Q: The target is a putative bacterial protease, or possibly one domain of it, and the binder is an antibody Fv.

Target: MDKQTEGTVVSVKKQWWLKVNTKMLRMGPLDGTTFPHIAKVKYSVDGTEYSKLVWINAGHPVPKVGDTVHVRYRSDKPKKAKVL

Starting binder: VH: QVQLVQSGAEVKKPGASVKVSCKAFGYTDSIYAIHWVRQAPGQGLEWVGWIFMQVPMIRYAQKFQGRVTMTRDTSISTAYMELSRLRSDDTAVYYCARQDLEDLNVIDSWGQGTMVTVSS VL: DIQMTQSPSSVSASVGDRVTIACQASQYIDDYVNWYQQRPGKAPQLLIYKASTLYSGVPSRFSGSGSGTDFTLTINSLQPEDFATYYCQQDYSASVTFGGGTKLEIK

The predicted pose of the binder on its target:
Amino acid sequence: MDKQTEGTVVSVKKQWWLKVNTKMLRMGPLDGTTFPHIAKVKYSVDGTEYSKLVWINAGHPVPKVGDTVHVRYRSDKPKKAKVL
Amino acid sequence: QVQLVQSGAEVKKPGASVKVSCKAFGYTDSIYAIHWVRQAPGQGLEWVGWIFMQVPMIRYAQKFQGRVTMTRDTSISTAYMELSRLRSDDTAVYYCARQDLEDLNVIDSWGQGTMVTVSS
Amino acid sequence: DIQMTQSPSSVSASVGDRVTIACQASQYIDDYVNWYQQRPGKAPQLLIYKASTLYSGVPSRFSGSGSGTDFTLTINSLQPEDFATYYCQQDYSASVTFGGGTKLEIK
Repeated sequence: MDKQTEGTVVSVKKQWWLKVNTKMLRMGPLDGTTFPHIAKVKYSVDGTEYSKLVWINAGHPVPKVGDTVHVRYRSDKPKKAKVL
Repeated sequence: QVQLVQSGAEVKKPGASVKVSCKAFGYTDSIYAIHWVRQAPGQGLEWVGWIFMQVPMIRYAQKFQGRVTMTRDTSISTAYMELSRLRSDDTAVYYCARQDLEDLNVIDSWGQGTMVTVSS
Repeated sequence: DIQMTQSPSSVSASVGDRVTIACQASQYIDDYVNWYQQRPGKAPQLLIYKASTLYSGVPSRFSGSGSGTDFTLTINSLQPEDFATYYCQQDYSASVTFGGGTKLEIK
């Protein structure tokens, strides 16, 4: 049975080594360059704290540390989760 | 602690293919990359490519493009590297190495290596 | 690809010596250089990342420096267990490259 809770973004790490140019207009050396990111989300289930790494594709919105996100988890195994 | 265990030594003839496996133990539910690095006898380290385990991203060194295929089976936390049309200068120890993306973003764990010998 | 040129290719030194190994990138790579030690018959092990930061458990006699294109690994007060081959490696690019290695032999 899937349940939901709120999680908090506690870190966001840019993957500098994985540059992706998503724009065709070039106005400078890094113009149009985007990067994937990995966010770490903490959430609690029944008083136990869990964390989950989230992949963010290059060019997609990047959350900020402190942001609230929704987490869907398995009630029988809360470590198995998906950040929505 | 992440531990990487590779398949055993292989002896192949020129023109054959070899497939080396690398099973990860430990933090296998995270996002990480497996690098393949080879070392011919008495020579330096040569990067072959990387594959992400939980994301469909792969990169091959240009030298190996067209001869190498990297795959993964996330259900058993195992990465594979297949090298085709083998020649004698492919004789090397093939290492897998895990790039941790959770903390330092570095290669911090290496497999024991798999010796691949190509001889007539 | 970004070429990493290591020098010297080999060095002989005595216990207690100070040894410096150089690595030069073919283009600007900021501080995205890692250093590895490889003992005979063993897999490489990380020593230093981001040019100058010691990896956990690495003795303080190892140090790294540099940015841009020129990097060095220094071993102060060489110990017998330091005989090994050392590699620099860049991860500025998604296409990773290693230096050619420096074999350190203890006299």

What is the site like?

A: It spans strands carrying hydrophobic Ile38, Leu53 and Trp55, and a loop carrying Gln15, Trp16, Trp17 and Leu18, with several lysines nearby. All structures and outcomes here are computed predictions, not assay results. Target residues have no prefix, while H: and L: mark the binder's heavy and light chains, each numbered sequentially. Every design is compared with the parent sequence, the best one so far.

Q: H:Ile31 rests against Ile38, Leu53 and Trp55, and H:Phe52 against Trp17, Leu18 and Trp55. What's the verdict on H:Ile31→Val with H:Phe52→Val?

A: Unfavorable: predicted binding is weaker. No reliable pose emerges, but shrinking both side chains may leave the hydrophobic surface poorly covered.

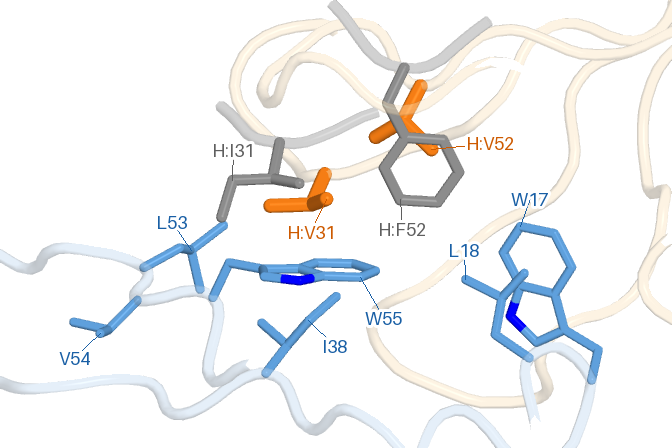
H:Ile31→Val and H:Phe52→Val near Trp17, Ile38 and Trp55, with old side chains gray, new ones orange and target residues blue. Only one of the repeated predictions is pictured each time, with dashes for its possible hydrogen bonds; some don't hold up in repeat predictions, and the text doesn't count them.

Q: H:Met57 shares Trp55 with H:Phe52. Do H:Phe52→Tyr and H:Met57→Phe make the binder stickier?

A: No, it is predicted to be about equally sticky, so the parent sequence stays. H:Tyr52 hydrogen-bonds to Gln15 and Trp17 and touches Leu18 and Ile38 but leaves Trp55, which H:Phe57 still meets. The gains and losses may cancel.

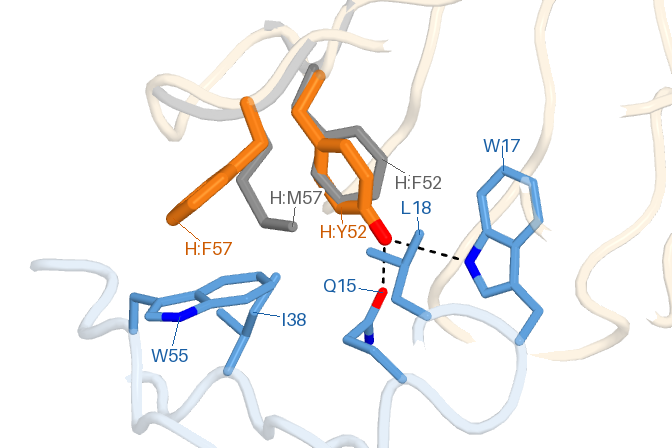
H:Phe52→Tyr and H:Met57→Phe near Gln15, Trp17 and Trp55, with the old binder overlaid on the new pose.

Q: L:Tyr92 has a backbone hydrogen bond with Lys19. Does a design with L:Tyr92→Lys, plus H:Ile31→Leu on the hydrophobic strands, bind less well?

A: Yes, less well in the prediction, with no dependable pose. Leucine's different branching may fit poorly, or the new lysine may repel Lys19.

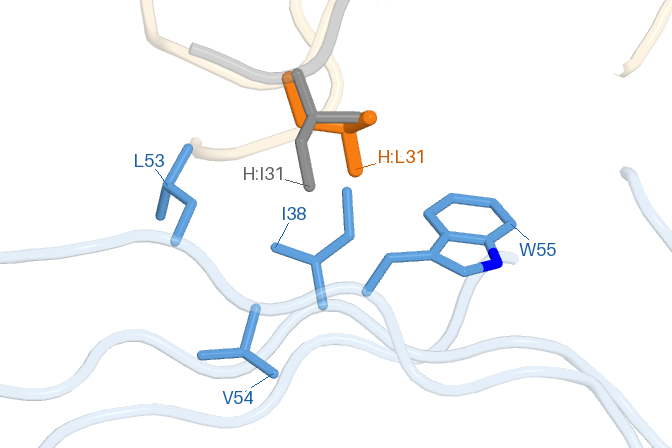
H:Ile31→Leu near Ile38, Leu53 and Trp55, with the variant overlaid on the earlier pose.

Q: H:Trp50 lies against Trp17 and Leu18, and H:Met57 against Trp55. Is the binder worse after H:Trp50→Leu and H:Met57→Tyr?

A: Yes, it is expected to bind worse. Its placement is uncertain; losing the broad indole ring beside Trp17 is a plausible cause, though either replacement could be responsible.

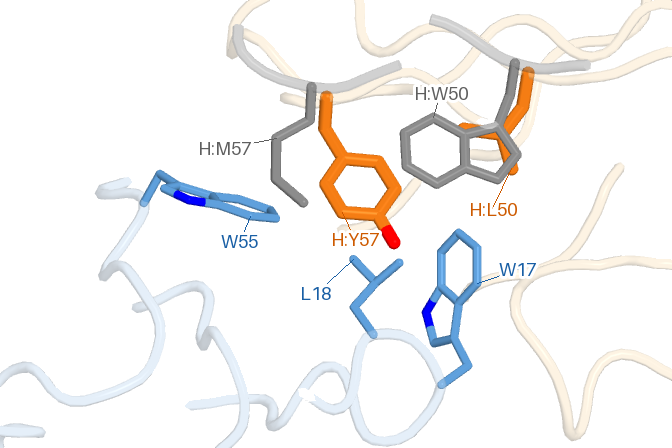
H:Trp50→Leu and H:Met57→Tyr beside Trp17, Leu18 and Trp55.

Q: H:Leu101 touches Ile38. Does H:Leu101→Asp weaken or strengthen binding?

A: It weakens predicted binding. The new contacts cannot be assigned, but a carboxylate is probably costly to bury where leucine meets a nonpolar surface.

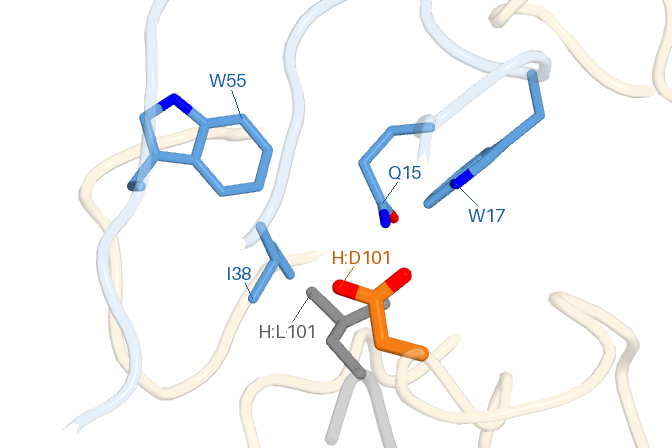
H:Leu101→Asp among Gln15, Trp17, Ile38 and Trp55.

Q: Suppose H:Phe52→Ile replaces the ring that contacts Trp17, Leu18 and Trp55. Is that an upgrade?

A: Yes, a large predicted upgrade, and this becomes the parent sequence. H:Ile52 keeps both tryptophans and lets go of Leu18. Elsewhere, H:Asp29 gains a salt bridge to Lys79, and H:Asn105 and L:Asp91 meet Trp16. A more compact hydrophobic side chain may let the surrounding loops settle closer.

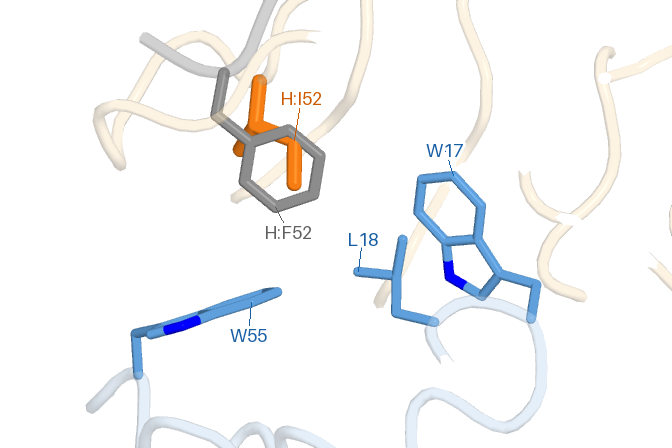
H:Phe52→Ile beside Trp17, Leu18 and Trp55.

Q: H:Ala33 grazes Trp17, and H:Asp103 has a backbone hydrogen bond with Lys13. What's the verdict on H:Ala33→Ile with H:Asp103→Tyr?

A: Indifferent: computed binding hardly changes, and neither is kept. H:Ile33 presses against Trp17, while H:Tyr103 finds no steady partner. Hydrogen bonds from H:Leu101 and H:Asn105 to Gln15 disappear, perhaps offsetting the added packing.

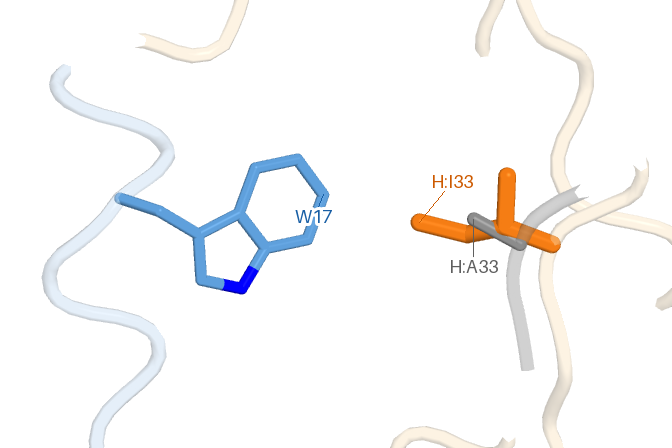
H:Ala33→Ile next to Trp17.

Q: H:Leu101 now touches Trp17 and has a backbone hydrogen bond with Gln15, while L:Tyr32 leans on Trp16. Does the design with H:Leu101→Arg and L:Tyr32→His bind less well?

A: Yes, far less well as modelled, and without a trustworthy pose. As with aspartate, a charge at H:101 may suit its nonpolar neighbors badly, although the histidine could contribute.

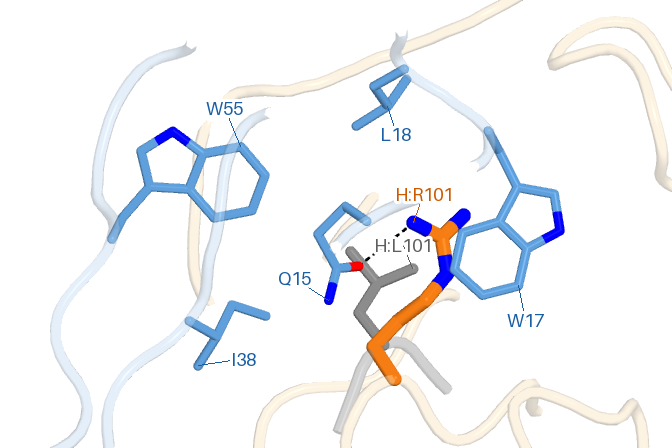
H:Leu101→Arg among Gln15, Trp17, Ile38 and Trp55.

Q: H:Gln99 and L:Ala94 both contact Trp17, the alanine also through a backbone-to-backbone hydrogen bond. Is the binder worse after H:Gln99→Trp and L:Ala94→Leu?

A: Yes, predicted binding is far worse. The pose is unresolved, but two larger side chains could crowd the space Trp17 occupies.

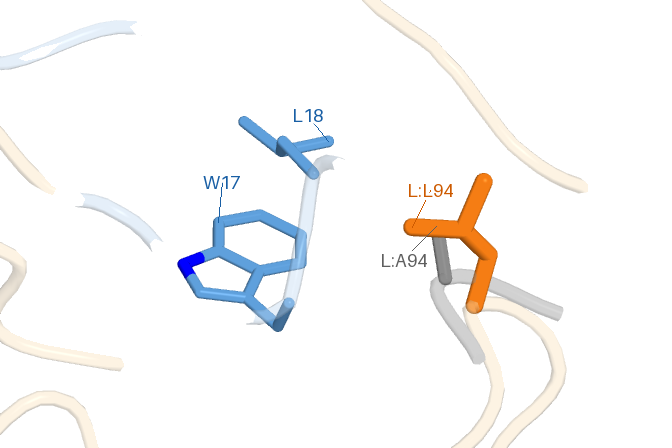
L:Ala94→Leu beside Trp17 and Leu18.

Q: H:Asn105 hydrogen-bonds to Gln15 and touches Trp16, while L:Ser93 only brushes Trp17. Do H:Asn105→Asp and L:Ser93→Thr weaken or strengthen binding?

A: They weaken it in the prediction. H:Asp105 trades those contacts for a salt bridge to Lys13, L:Thr93 remains marginal, and L:Tyr32 and L:Asp91 lose Trp16. The charge pair apparently fails to repay the lost loop contacts.

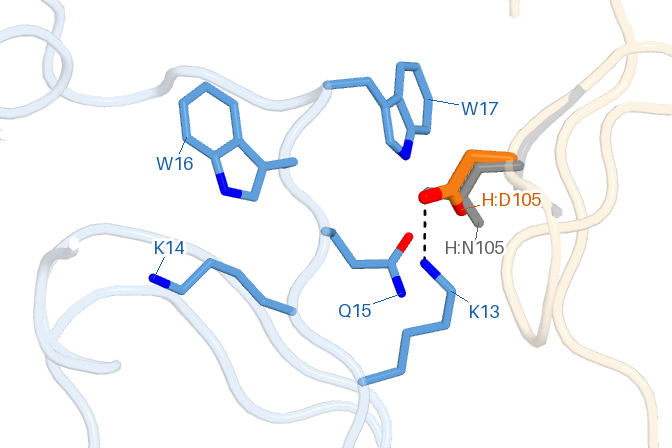
H:Asn105→Asp near Lys13, Gln15 and Trp16.

Q: Suppose H:Asp103→Lys and L:Ser93→Asp go in, at the backbone hydrogen bond to Lys13 and the faint contact with Trp17. Is that an upgrade?

A: Yes, a predicted upgrade, and both enter the parent sequence. H:Lys103 only skims Lys13, as L:Asp93 does Trp17, so their own contacts don't explain it. The effect may be indirect: H:Leu101 gains Trp55 and H:Glu102 gains Ile38, although H:Asn105 and L:Asp91 lose Trp16.

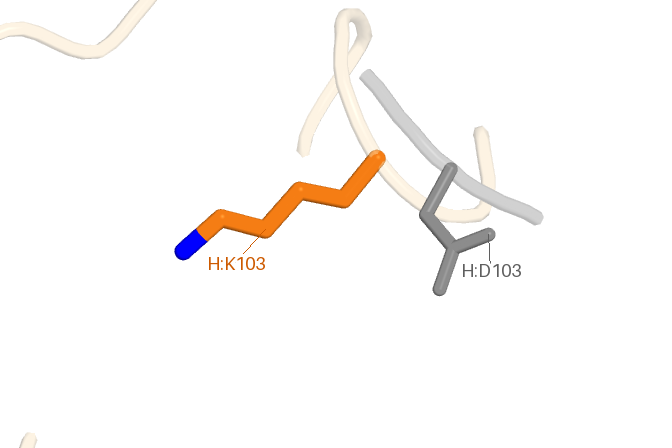
H:Asp103→Lys, with no target residue close enough to be drawn.

Q: H:Val55 sits against Trp55, and L:Tyr32 against Trp16. What's the verdict on H:Val55→Lys with L:Tyr32→His?

A: Indifferent: no real change is predicted, and the parent sequence stands. Each new side chain keeps its tryptophan partner, presumably through lysine's hydrocarbon stem and histidine's ring. That tolerance hints that arginine is the larger problem in the earlier design containing this histidine.

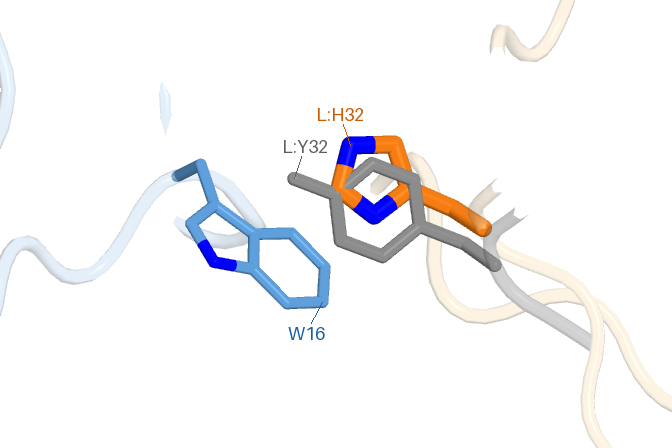
L:Tyr32→His next to Trp16.

Q: H:Ile31 still spans Ile38, Leu53 and Trp55, and L:Ala94 still holds Trp17. Do H:Ile31→Val and L:Ala94→Phe make the binder stickier?

A: No, it is modelled as far less sticky. The pose shifts, H:Val31 reaches only Leu53, and L:Phe94 meets Leu18 and Val20 without the backbone bond to Trp17. The Lys79 salt bridge also goes. Too little bulk at one position, too much at the other, or both may be to blame.

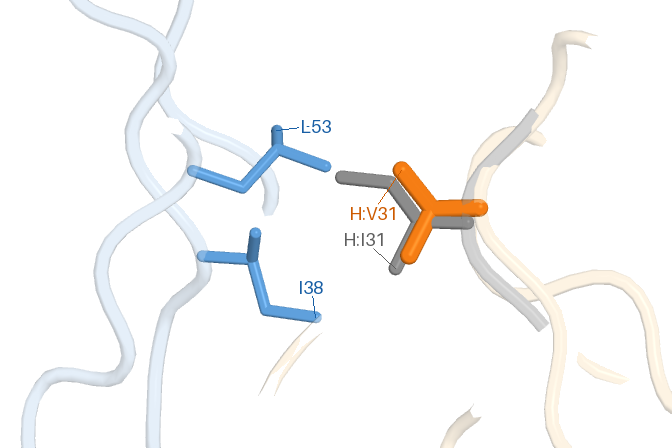
H:Ile31→Val near Ile38 and Leu53, with the old binder overlaid on the new pose.

Q: H:Leu101 contacts Trp17 and Trp55 and retains its backbone bond with Gln15. Does the H:Leu101→Pro design bind less well?

A: Yes, predicted binding falls sharply. H:Pro101 touches Gln15 and Ile38 instead of the tryptophans, and both it and H:Asn105 lack the hydrogen bonds to Gln15. Proline has no backbone NH and restricts the loop's shape, which could explain these losses.

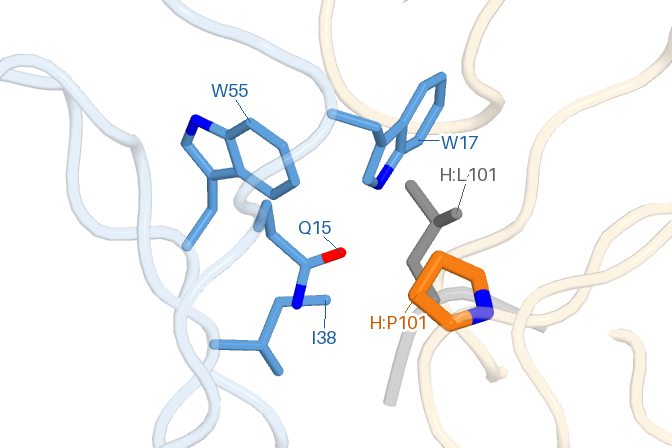
H:Leu101→Pro among Gln15, Trp17, Ile38 and Trp55.

Q: With H:Val55 on Trp55 and L:Tyr92 making its backbone bond with Lys19, is the binder worse after H:Val55→Leu and L:Tyr92→Glu?

A: Yes, it is computed to bind worse. H:Leu55 reaches Ile38, Leu53 and Trp55, and L:Glu92 forms a salt bridge with Lys19. However, the pose shifts, separating H:Asp29 from Lys79, H:Ile31 from Trp55 and H:Met57 from Leu18. The local gains seem to come at the expense of the wider fit.

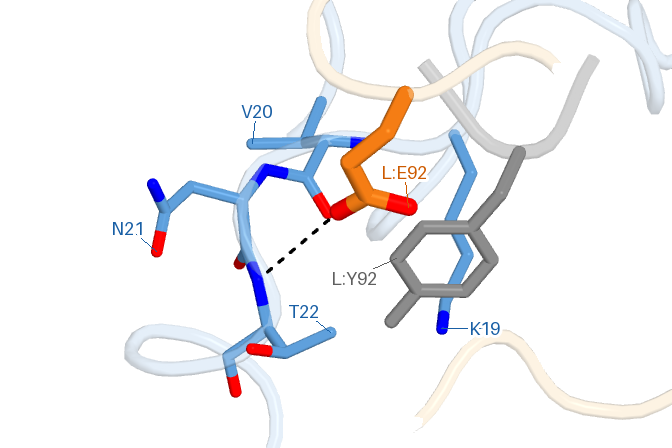
L:Tyr92→Glu near Lys19 and Val20, with the old binder overlaid on the new pose.

Q: H:Gln99 lies against Trp17. Does H:Gln99→Trp alone weaken or strengthen binding?

A: It weakens modelled binding. H:Trp99 still meets Trp17, but the hydrogen bonds from H:Asn105 to Gln15 and from L:Tyr92 to Lys19 are lost. The rigid ring may nudge the target loop out of alignment.

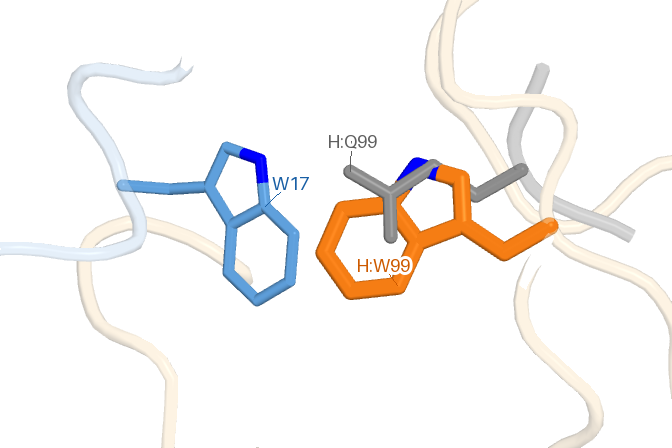
H:Gln99→Trp next to Trp17.

Q: H:Asp29 pairs with Lys79, and H:Ile31 covers Ile38, Leu53 and Trp55. Would H:Asp29→Ile with H:Ile31→Pro be an upgrade?

A: No, a large predicted downgrade. H:Ile29 loses the salt bridge and scarcely reaches Leu53. H:Pro31 keeps Ile38 and Leu53 but loses Trp55, as does H:Leu101. The missing charge pair and thinner cover of Trp55 may both matter.

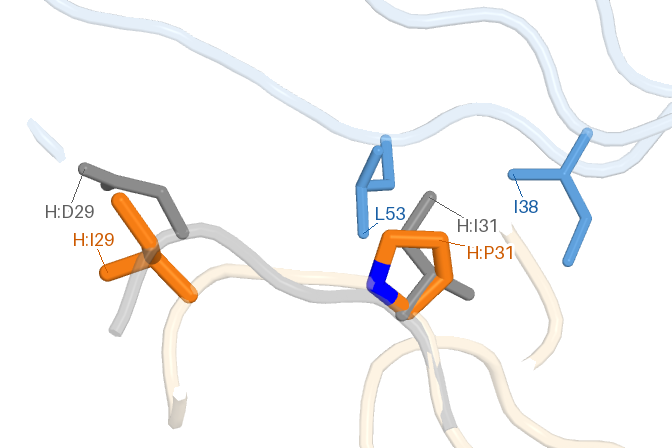
H:Asp29→Ile and H:Ile31→Pro near Ile38 and Leu53, with the old binder overlaid on the new pose.

Q: H:Gln99 contacts Trp17, and H:Glu102 contacts Ile38 and Leu53. What's the verdict on H:Gln99→Arg with H:Glu102→Phe?

A: Favorable: predicted binding is stronger, and both join the parent sequence. H:Arg99 keeps Trp17, while H:Phe102 adds Ser11, Lys13 and Lys40 to Ile38 and Leu53. H:Ile52 also gains contact with Trp55. The phenyl ring plausibly suits the nonpolar strands and lysine stems, and flexible arginine may fit where tryptophan doesn't, but neither replacement can be credited alone.

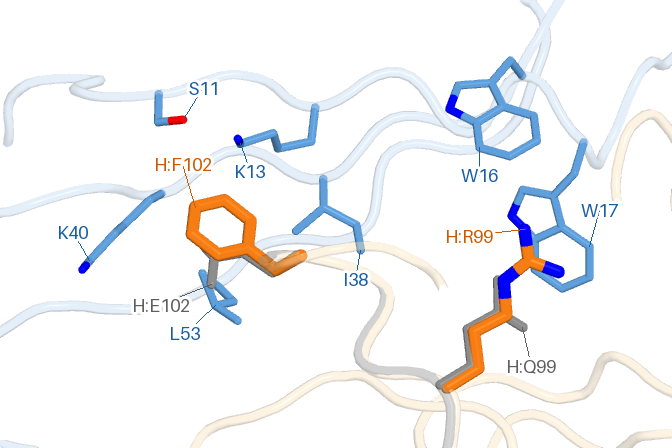
H:Gln99→Arg and H:Glu102→Phe near Ser11, Lys13, Trp17, Ile38, Lys40 and Leu53.

Q: Which design ranks highest overall?

A: The one carrying H:Phe52→Ile, H:Gln99→Arg, H:Glu102→Phe, H:Asp103→Lys and L:Ser93→Asp. It is predicted to bind far better than the start, with a confidently modelled interface.

Its sequence: VH: QVQLVQSGAEVKKPGASVKVSCKAFGYTDSIYAIHWVRQAPGQGLEWVGWIIMQVPMIRYAQKFQGRVTMTRDTSISTAYMELSRLRSDDTAVYYCARRDLFKLNVIDSWGQGTMVTVSS VL: DIQMTQSPSSVSASVGDRVTIACQASQYIDDYVNWYQQRPGKAPQLLIYKASTLYSGVPSRFSGSGSGTDFTLTINSLQPEDFATYYCQQDYDASVTFGGGTKLEIK

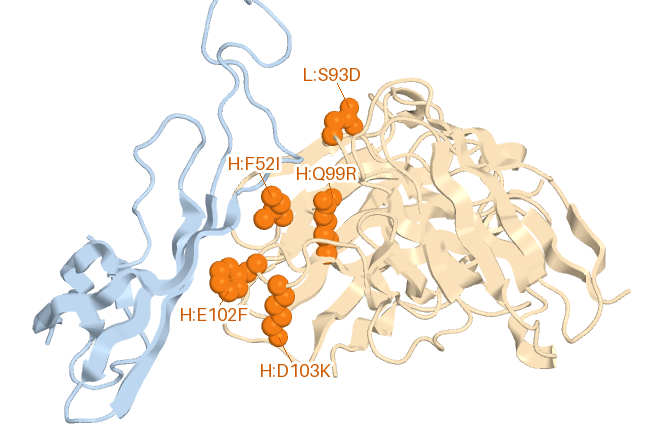
The whole final complex, with the target pale blue, the binder pale orange and side chains that differ from the start as orange spheres.

Q: So what does this target want from a binder?

A: The predictions favor closely fitted hydrophobic cover. On the strands, that means isoleucine at H:31 and H:52, supported by H:Val55 and H:Met57, with H:Leu101 bridging Trp55 and Trp17. Aromatic H:Phe102 is favored together with H:Arg99, as is the peripheral pair H:Lys103 and L:Asp93. Around Trp17, the preferred arrangement is a broad ring at H:50, a flexible side chain at H:99 and a small one at L:94, while L:Tyr32 and L:Asp91 meet Trp16.

They also favor keeping the polar anchors: H:Asp29 to Lys79, H:Leu101 and H:Asn105 to Gln15, L:Tyr92 to Lys19, and L:Ala94 to the Trp17 backbone. The clearest things to avoid are aspartate or proline at H:101 and tryptophan at H:99. Paired replacements also argue, less directly, against arginine at H:101, bulk at L:94, giving up H:Ile31, and adding salt bridges at the cost of existing contacts.